Mutating a nanobody against the toxin RelE

An aspartate sits on a helix of the target, its negative charge right beside the hydrophobic side chain of an isoleucine. The site around it spans helices, strands and loops. The target is the addiction module toxin RelE from Planctomycetota, possibly a single domain of it, and the binder is a nanobody.

Target sequence: MAYRVEIDRQALKVMAGLPNKIQRQIAERIDSLADDPFPPDAEQIKGQVDIRRIRSGDYRIAYTIRKNILCVLVLRIGDRKDFYRYFDR

Starting nanobody: DVQLVESGGGLVQAGGSLRLSCAASGFTFSDYYMYWGRQAPGKGREWVSGINKKGNVVAYASSVKGRFTISRDNAKNTLYLQMNNLKPEDTALYYCVKDDGERSNFGGLDLVGAYWGQGTQVTVSS

Structure prediction before any mutation:
């Protein structure tokens, strides 16, 4: 089942500020979500039922899945510390 | 030689739609991320939308999200931009832009080092 992936502008801005090698690694992980948005390393973010995260080195990629329209929305990209600030209570 | 030839621009009333096309040649189209950029009169160039090699990962500038749809047909070496609900603020010269292969991030948002086409004019009247 193939999904369309859209990257939110805020996530894109973070990605654009990273070294090129890191950008390529993250882009490859995001590309893979179109083929399978449920990779083995995907985990739900605590307290966020509809948001999953995957890893690319020291970086985390948060996304949601809208199964009814086969769409993935990448919401946030950040290193380990900065990434979880958006989801902390 | 890399060639990017945009078409489909024109004059349209606000609320209308246009579909832009970009015919690409001189490189292996499916190996590259592609983008649309635009330049309004008296303003700098603006990144509008990007699309990955396969066409299944996309991103949009906030000003066009929900109204514009980027797509590509790798068999035809063609990039598309479907523009709906056009506004006078969308008036610009629209450019097809090819990634230089060192940026796999939907264009470092300034698109420095990328290849730009000649552009196609879109004019949206009130």
């Amino acid at each position: 089942m193939a999904y369309r992936v859209e990257i939110d502008r805020q996530a894109l801005k973070v990605m654009a500020g990273l070294p090129n090698k890191i950008q390529r690694q993250i882009a490859e992980r995001i590309d893979s979500l179109a083929d399978d948005p449920f990779p083995p390393d995907a985990e739900q973010i605590k307290g966020q039922v509809d948001i999953r995260r995957i890893r690319s080195g020291d970086y985390r990629i948060a996304y949601t899945i809208r199964k009814n329209i086969l769409c993935v929305l990448v919401l946030r990209i950040g290193d380990r510390k900065d990434f979880y600030r958006y989801f902390d209570r | 030689d890399v060639q990017l030839v945009e078409s489909g621009g024109g004059l349209v009333q606000a609320g209308g739609s246009l579909r832009l096309s970009c015919a690409a040649s001189g490189f292996t189209f499916s190996d590259y991320y592609m983008y649309w950029g635009r330049q309004a009169p008296g303003k700098g160039r603006e990144w509008v939308s990007g699309i990955n090699k396969k066409g299944n990962v996309v991103a949009y500038a906030s000003s066009v999200k929900g109204r514009f749809t980027i797509s590509r047909d790798n068999a035809k070496n063609t990039l598309y931009l479907q523009m709906n609900n056009l506004k006078p603020e969308d008036t610009a010269l629209y450019y097809c832009v090819k990634d230089d292969g060192e940026r796999s991030n939907f264009g470092g948002l300034d698109l420095v080092g990328a290849y730009w086409g000649q552009g196609t004019q879109v004019t949206v009247s009130s």

Numbering is sequential along each chain, without an antibody scheme. All structures and binding changes here came from computation, not from laboratory measurement.

In the starting model, the nanobody's Y33 (CDR1) and N52 (CDR2) hydrogen-bonded to that aspartate, the target's D31. The CDR2 backbone paired with the target strand at V5 and I7, framework K65 formed salt bridges with target E6 and D8, and CDR3 lay across the helical surface. Each trial mutated the current lead, initially this design, and was compared with it.

The first trial made E102→R in CDR3, and predicted affinity increased. The glutamate had only grazed the target's N20 and R24, whereas the arginine made a backbone hydrogen bond with R24. Charge attraction cannot readily explain a gain from placing one arginine near another, so a better-seated loop is a plausible inference. This variant became the current lead.

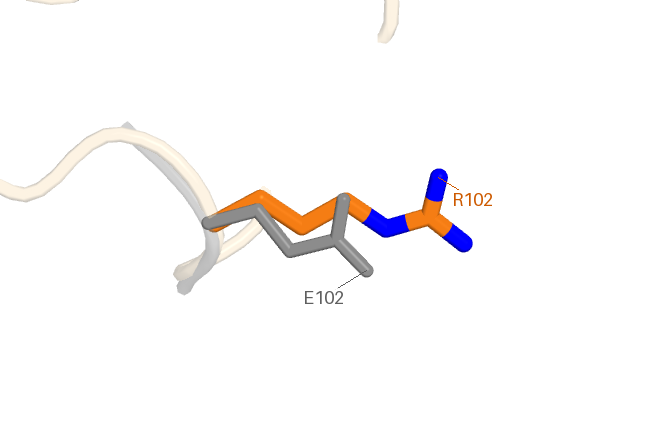
E102→R with no target residue close enough to draw; close-ups show the old side chain in gray, the new in orange and target residues in blue. Throughout, dashed lines are the polar contacts of just the one model drawn; the description keeps to bonds found in a majority of the models.

Next came N56→T in CDR2 with F106→W in CDR3, which increased predicted affinity. T56 kept the asparagine's backbone pairing with target V5 and its contact with A34. W106 retained the phenylalanine's contacts with target I7 and L12 and also reached M15. The larger ring may have covered this hydrophobic patch better, although the trial could not separate the mutations. Both were carried forward.

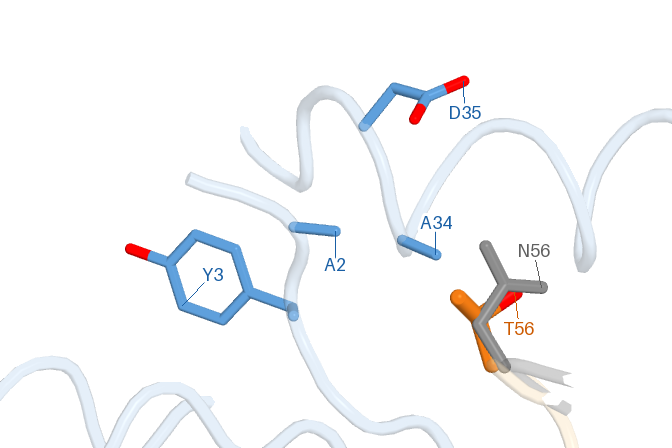
N56→T beside target A2, Y3, A34 and D35.

With N105→T in CDR3, predicted affinity was essentially unchanged. In the current lead the asparagine rested against target A27, while the threonine just brushed Q23. Little seemed to depend on which small polar residue sat here, and the mutation was not kept.

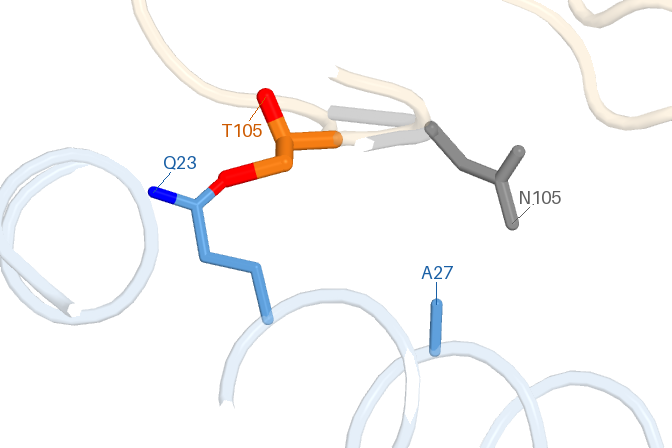
N105→T beside target Q23 and A27.

Combining V57→H and V58→F in CDR2 decreased predicted affinity sharply. The model could no longer place the nanobody reliably, so there were no new contacts to interpret. V57 had nestled among target V5, I7, I30 and D31, while V58 touched R4 and E6 and paired its backbone with V5 and I7. Either ring might have crowded this close-fitting stretch.

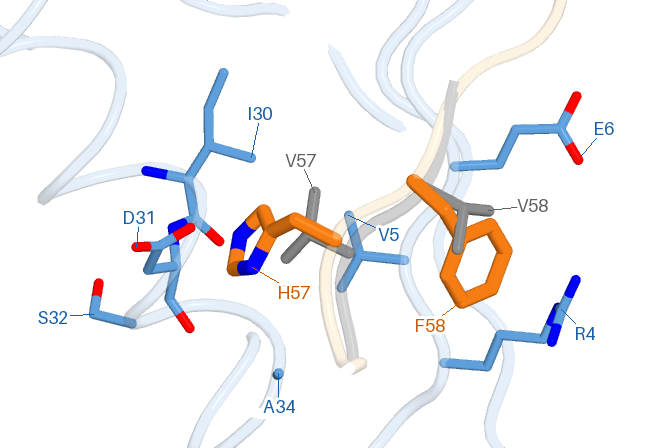
V57→H and V58→F laid onto the earlier pose, with target R4, V5, E6, I30, D31, S32 and A34.

Y33→W in CDR1 was tried with L109→K in CDR3, and predicted affinity decreased greatly. Tryptophan lacks the hydroxyl of tyrosine, and the hydrogen bond to target D31 gave way to a marginal contact. L109 had lain against target L12 and A16, but the lysine only skimmed A16. The nanobody's G107 also lost its backbone hydrogen bond with target Q23. Either the missing hydroxyl or the lost hydrophobic contact could have been costly.

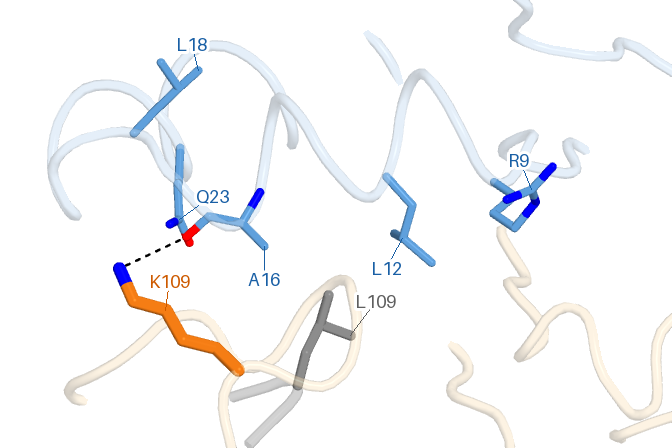
L109→K with target R9, L12, A16, L18 and Q23.

On its own, N52→T in CDR2 caused a large decrease in predicted affinity. The asparagine had hydrogen-bonded to target D31, and without it no trustworthy binding arrangement emerged. Threonine can also donate a hydrogen bond, but it is shorter and branches next to the backbone, so it may have lacked the reach or shape required.

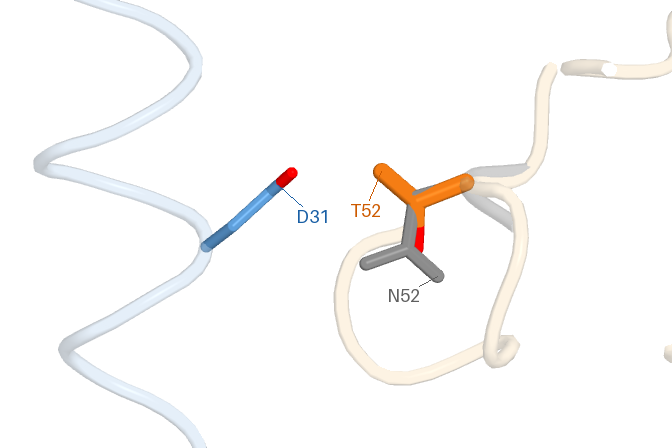
N52→T laid onto the earlier pose, next to target D31.

Pairing V57→T with S104→G in CDR3 left predicted affinity about the same. Threonine, close to valine in shape, still touched target V5 and I7, lost I30 and hydrogen-bonded to D31. S104 had contacted target N20 and hydrogen-bonded to Q23, while the glycine made a backbone hydrogen bond with N20. Nearby, the nanobody's R102 and N105 gained backbone hydrogen bonds with N20 and Q23 respectively. Gains and losses may have cancelled, and the current lead stood.

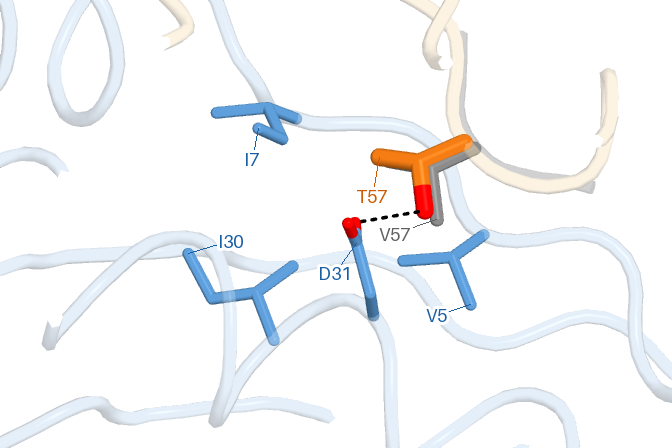
V57→T among target V5, I7, I30 and D31.

When V57→T was instead accompanied by W106→F, predicted affinity decreased. T57 again traded its contact with target I30 for a hydrogen bond to D31. The smaller ring at 106 kept target I7 and L12 but fell short of M15, and the nanobody's G107 lost its bond with Q23. Since T57 had been tolerated in the previous pair, suspicion fell on the phenylalanine, without proof.

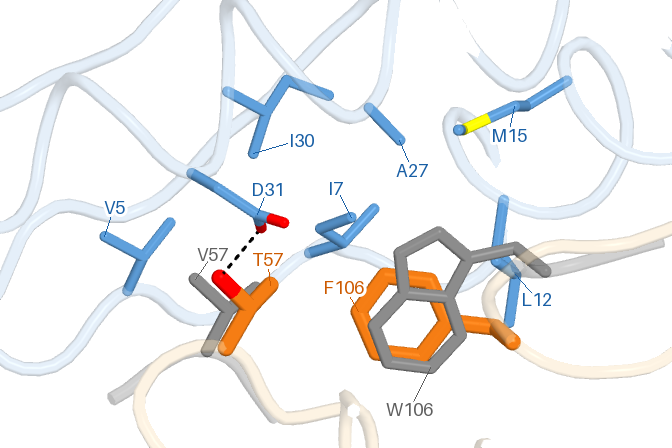
V57→T and W106→F with target V5, I7, L12, M15, A27, I30 and D31.

N105→H made no appreciable difference to predicted affinity. The histidine touched target R24 as well as the asparagine's partner A27. Elsewhere, the nanobody's R102 gained a backbone hydrogen bond with target N20, and framework Y60 lost a hydrogen bond to target R4. The rearrangement brought no net benefit, so N105 stayed.

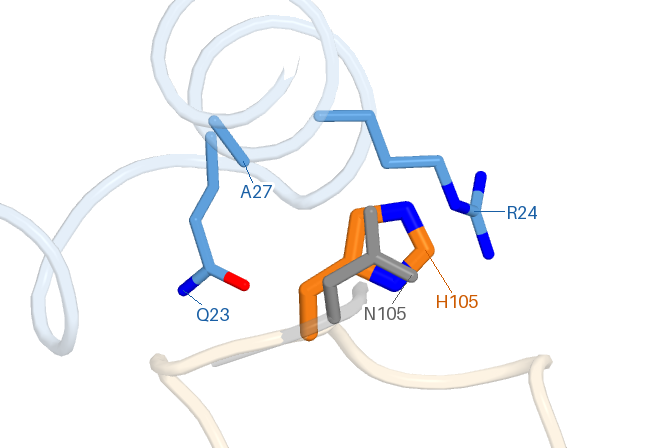
N105→H near target Q23, R24 and A27.

The combination of V57→F and R102→H decreased predicted affinity steeply. The phenylalanine contacted target I7, A27 and I30, leaving V5 and D31, and the nanobody shifted on the target. Y33 lost its bond to target D31, Y60 its contact with E6, and K65 its salt bridge with D8. R102 had only grazed target N20 in the current lead, and H102 found no lasting partner. A ring too large for valine's niche could explain the shift, though the histidine may have contributed.

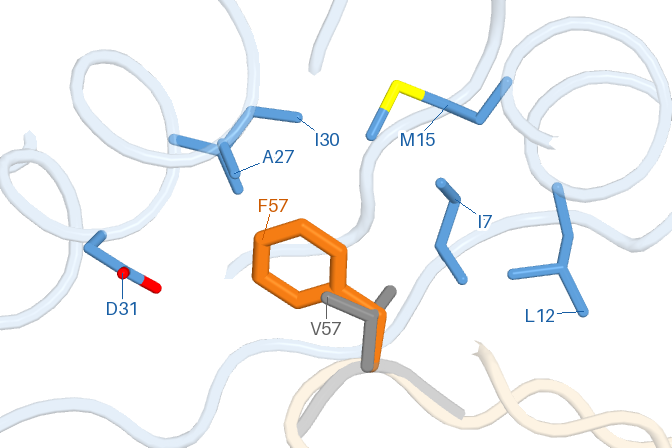
V57→F with the old binder laid onto the new pose, showing target I7, L12, M15, A27, I30 and D31.

V57→I was then tested alone, and the result was a large decrease in predicted affinity. Isoleucine kept target I7, I30 and D31 but lost V5, and the nanobody's Y33 no longer hydrogen-bonded to D31. Only one carbon had been added, which suggested a strict size limit. That reading fitted the poor showing of the pairs containing histidine or phenylalanine here, and the milder results with valine-sized threonine.

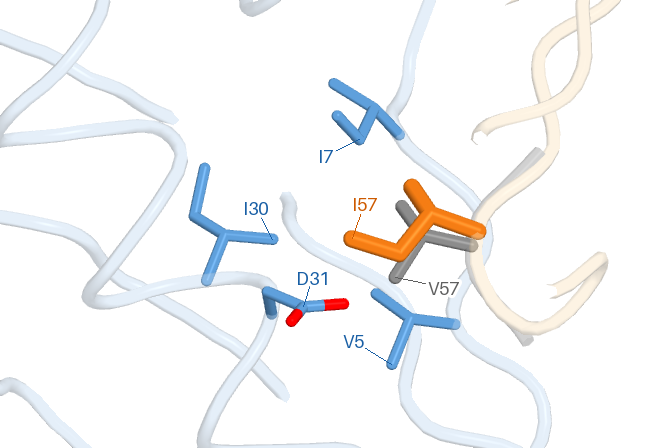
V57→I among target V5, I7, I30 and D31.

T56→H together with N105→L increased predicted affinity. H56 preserved the backbone pairing with target V5 and the contact with A34, and extended to A2. L105 left target A27 for Q23 and R24, whose long side chains offer carbon surface to a leucine, and made a backbone hydrogen bond with Q23. The nanobody's L109 gained contact with target K13, while the bonds from Y33 to D31 and from G107 to Q23 disappeared. Added surface contact apparently outweighed those losses, and this double mutant became the current lead.

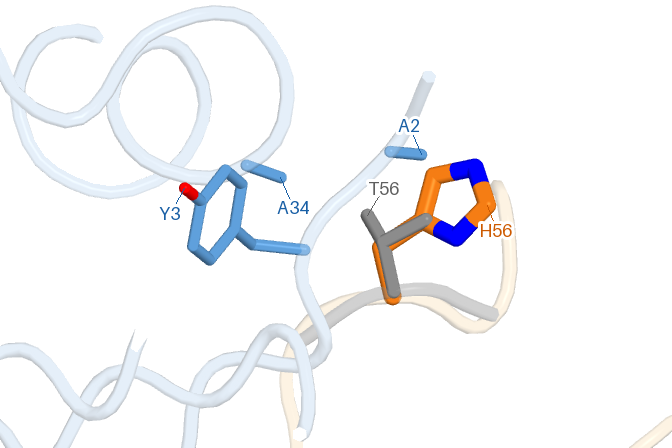
T56→H beside target A2, Y3 and A34.

Predicted affinity decreased markedly with G55→L in CDR2 plus L109→F, and the model gave no dependable placement. G55 had made no consistent contact with the target, but glycine permits backbone turns that leucine resists. L109 had fitted against target R9, L12, K13 and A16, where a rigid ring might not sit as well. The two possible causes could not be separated.

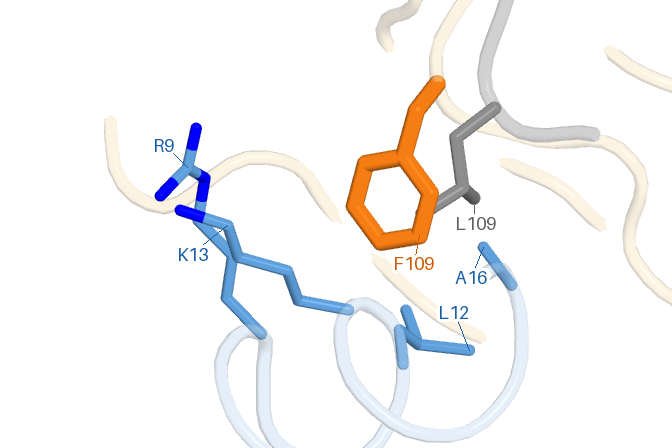
L109→F with target R9, L12, K13 and A16.

V58→Y with L109→R produced a large decrease in predicted affinity. Y58 kept its backbone pairing with target V5 and I7 and still touched R4, but exchanged E6 for V5. R109 abandoned leucine's helical patch, perhaps repelled by the target's R9 and K13. The nanobody also lost the contacts of Y60 with E6, K65 with D8 and L105 with Q23. Its gains, including a restored Y33 bond to target D31 and a salt bridge from D99 to target R24, did not compensate.

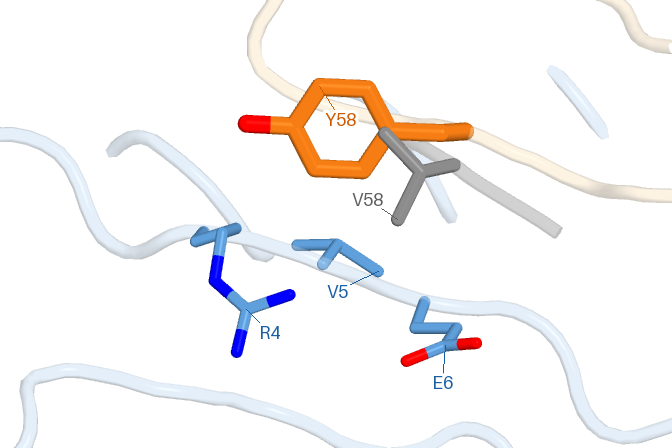
V58→Y beside target R4, V5 and E6.

For Y33→H with L109→V, predicted affinity decreased heavily. Neither new residue stayed in contact with the target, and although the nanobody's S104 gained contact with target Q23, L105 lost its hold there. Y33 had only brushed target A27 and D31 in the current lead, whereas L109 was well engaged. Valine may therefore have been too short, though an effect of H33 could not be excluded.

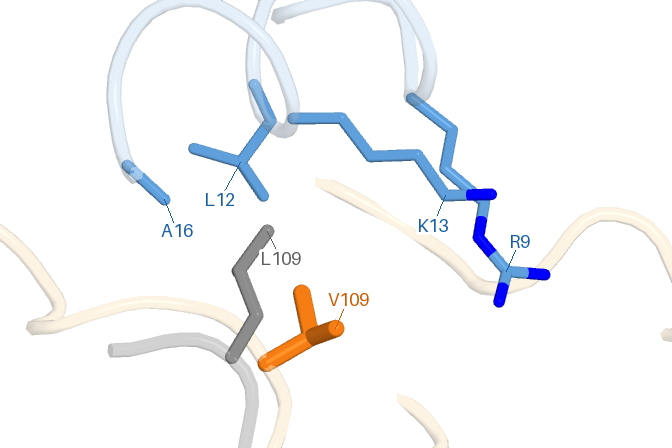
L109→V with target R9, L12, K13 and A16.

H56→N restored the starting residue at that position, and predicted affinity decreased. The backbone pairing with target V5 and the contact with A34 survived, but the contact with A2 did not. This single mutation showed that the model preferred histidine to asparagine, probably for the ring's extra reach. H56 was retained.

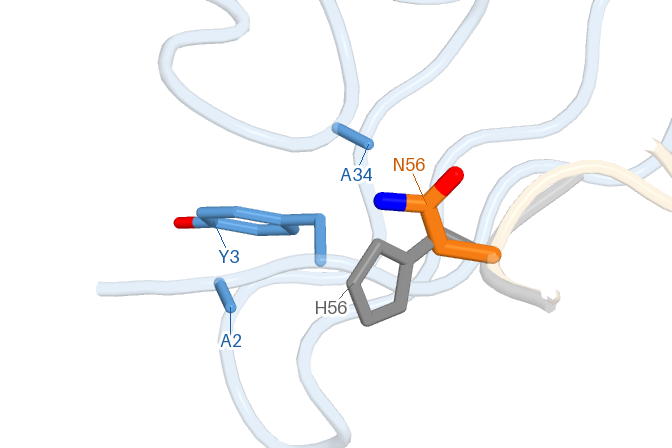
H56→N beside target A2, Y3 and A34.

Predicted affinity decreased when W106→F was made alone. Tryptophan had touched target I7 and L12 in the current lead, but phenylalanine reached only L12, and neighboring L105 lost its contact and backbone bond with target Q23. The larger ring evidently mattered, perhaps both filling the hydrophobic patch and holding CDR3 in position.

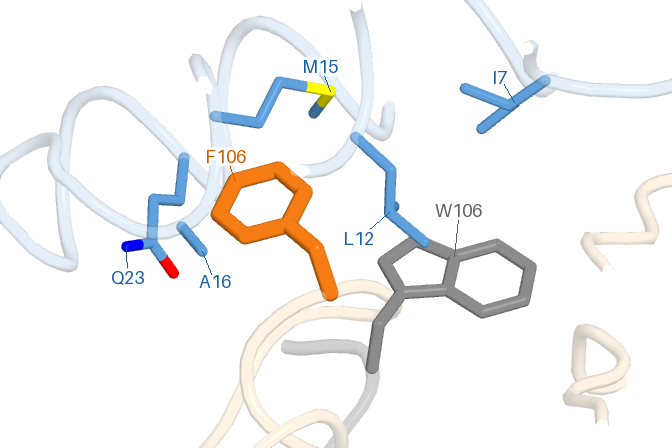
W106→F with target I7, L12, M15, A16 and Q23.

N52→K with L109→R decreased predicted affinity severely, leaving no credible model of the complex. The pair replaced both the asparagine bonded to target D31 and the leucine set against R9, L12, K13 and A16. Lysine could in principle pair with an aspartate, but it may have been too long here. As R109 had already appeared in a poorly performing pair, the lysine's own effect remained unknown.

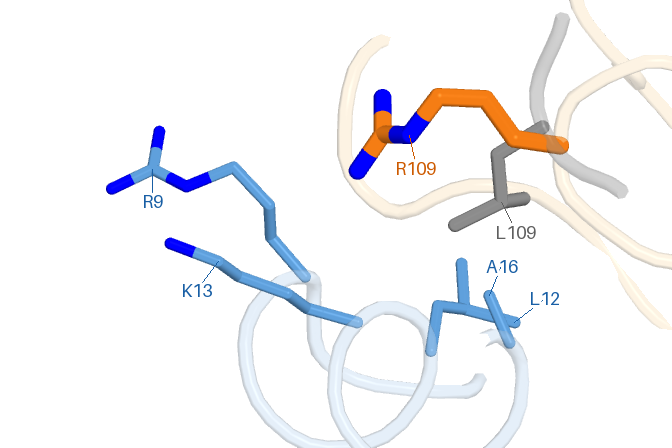
L109→R with target R9, L12, K13 and A16.

The best design overall was the one reached with T56→H and N105→L. Relative to the start it carried N56→H, E102→R, N105→L and F106→W, with far higher predicted affinity and a confidently modelled interface.

Final nanobody: DVQLVESGGGLVQAGGSLRLSCAASGFTFSDYYMYWGRQAPGKGREWVSGINKKGHVVAYASSVKGRFTISRDNAKNTLYLQMNNLKPEDTALYYCVKDDGRRSLWGGLDLVGAYWGQGTQVTVSS

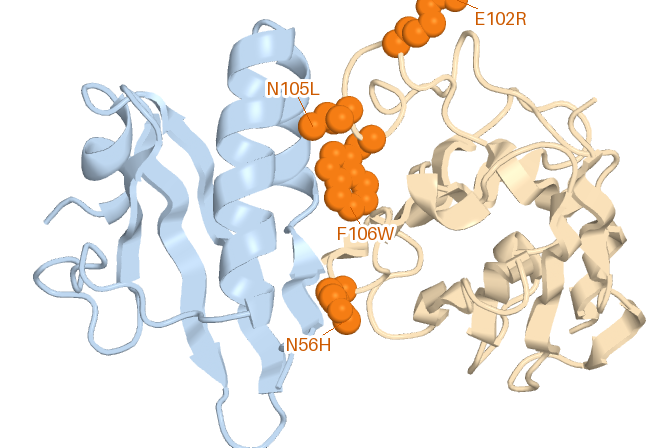
The final complex, with the target in pale blue, the binder in pale orange and side chains that differ from the start as orange spheres.

The predictions favored a binder whose CDR2 backbone at 56 and 58 paired with the target strand at V5 and I7, supported by Y60 and K65 against target R4, E6 and D8. They favored histidine at 56 to reach target A2, a side chain no larger than valine at 57, and asparagine at 52 to hydrogen-bond with target D31. In CDR3 they preferred tryptophan at 106 against target I7 and L12, and arginine over glutamate at 102. Leucine at 105, against target Q23 and R24, was part of an improved pair, though that position also tolerated polar residues.

The changes to avoid, by these predictions, were enlarging 57, shortening 52 to threonine and shrinking the ring at 106. Rings at 58 and replacements of Y33, G55 or L109 all came with large predicted losses, but only in pairs, so the evidence against each was less direct. It was most consistent at 109, where every charged, aromatic or shorter substitute fared badly, leaving leucine as the favored partner for the target's R9, L12, K13 and A16.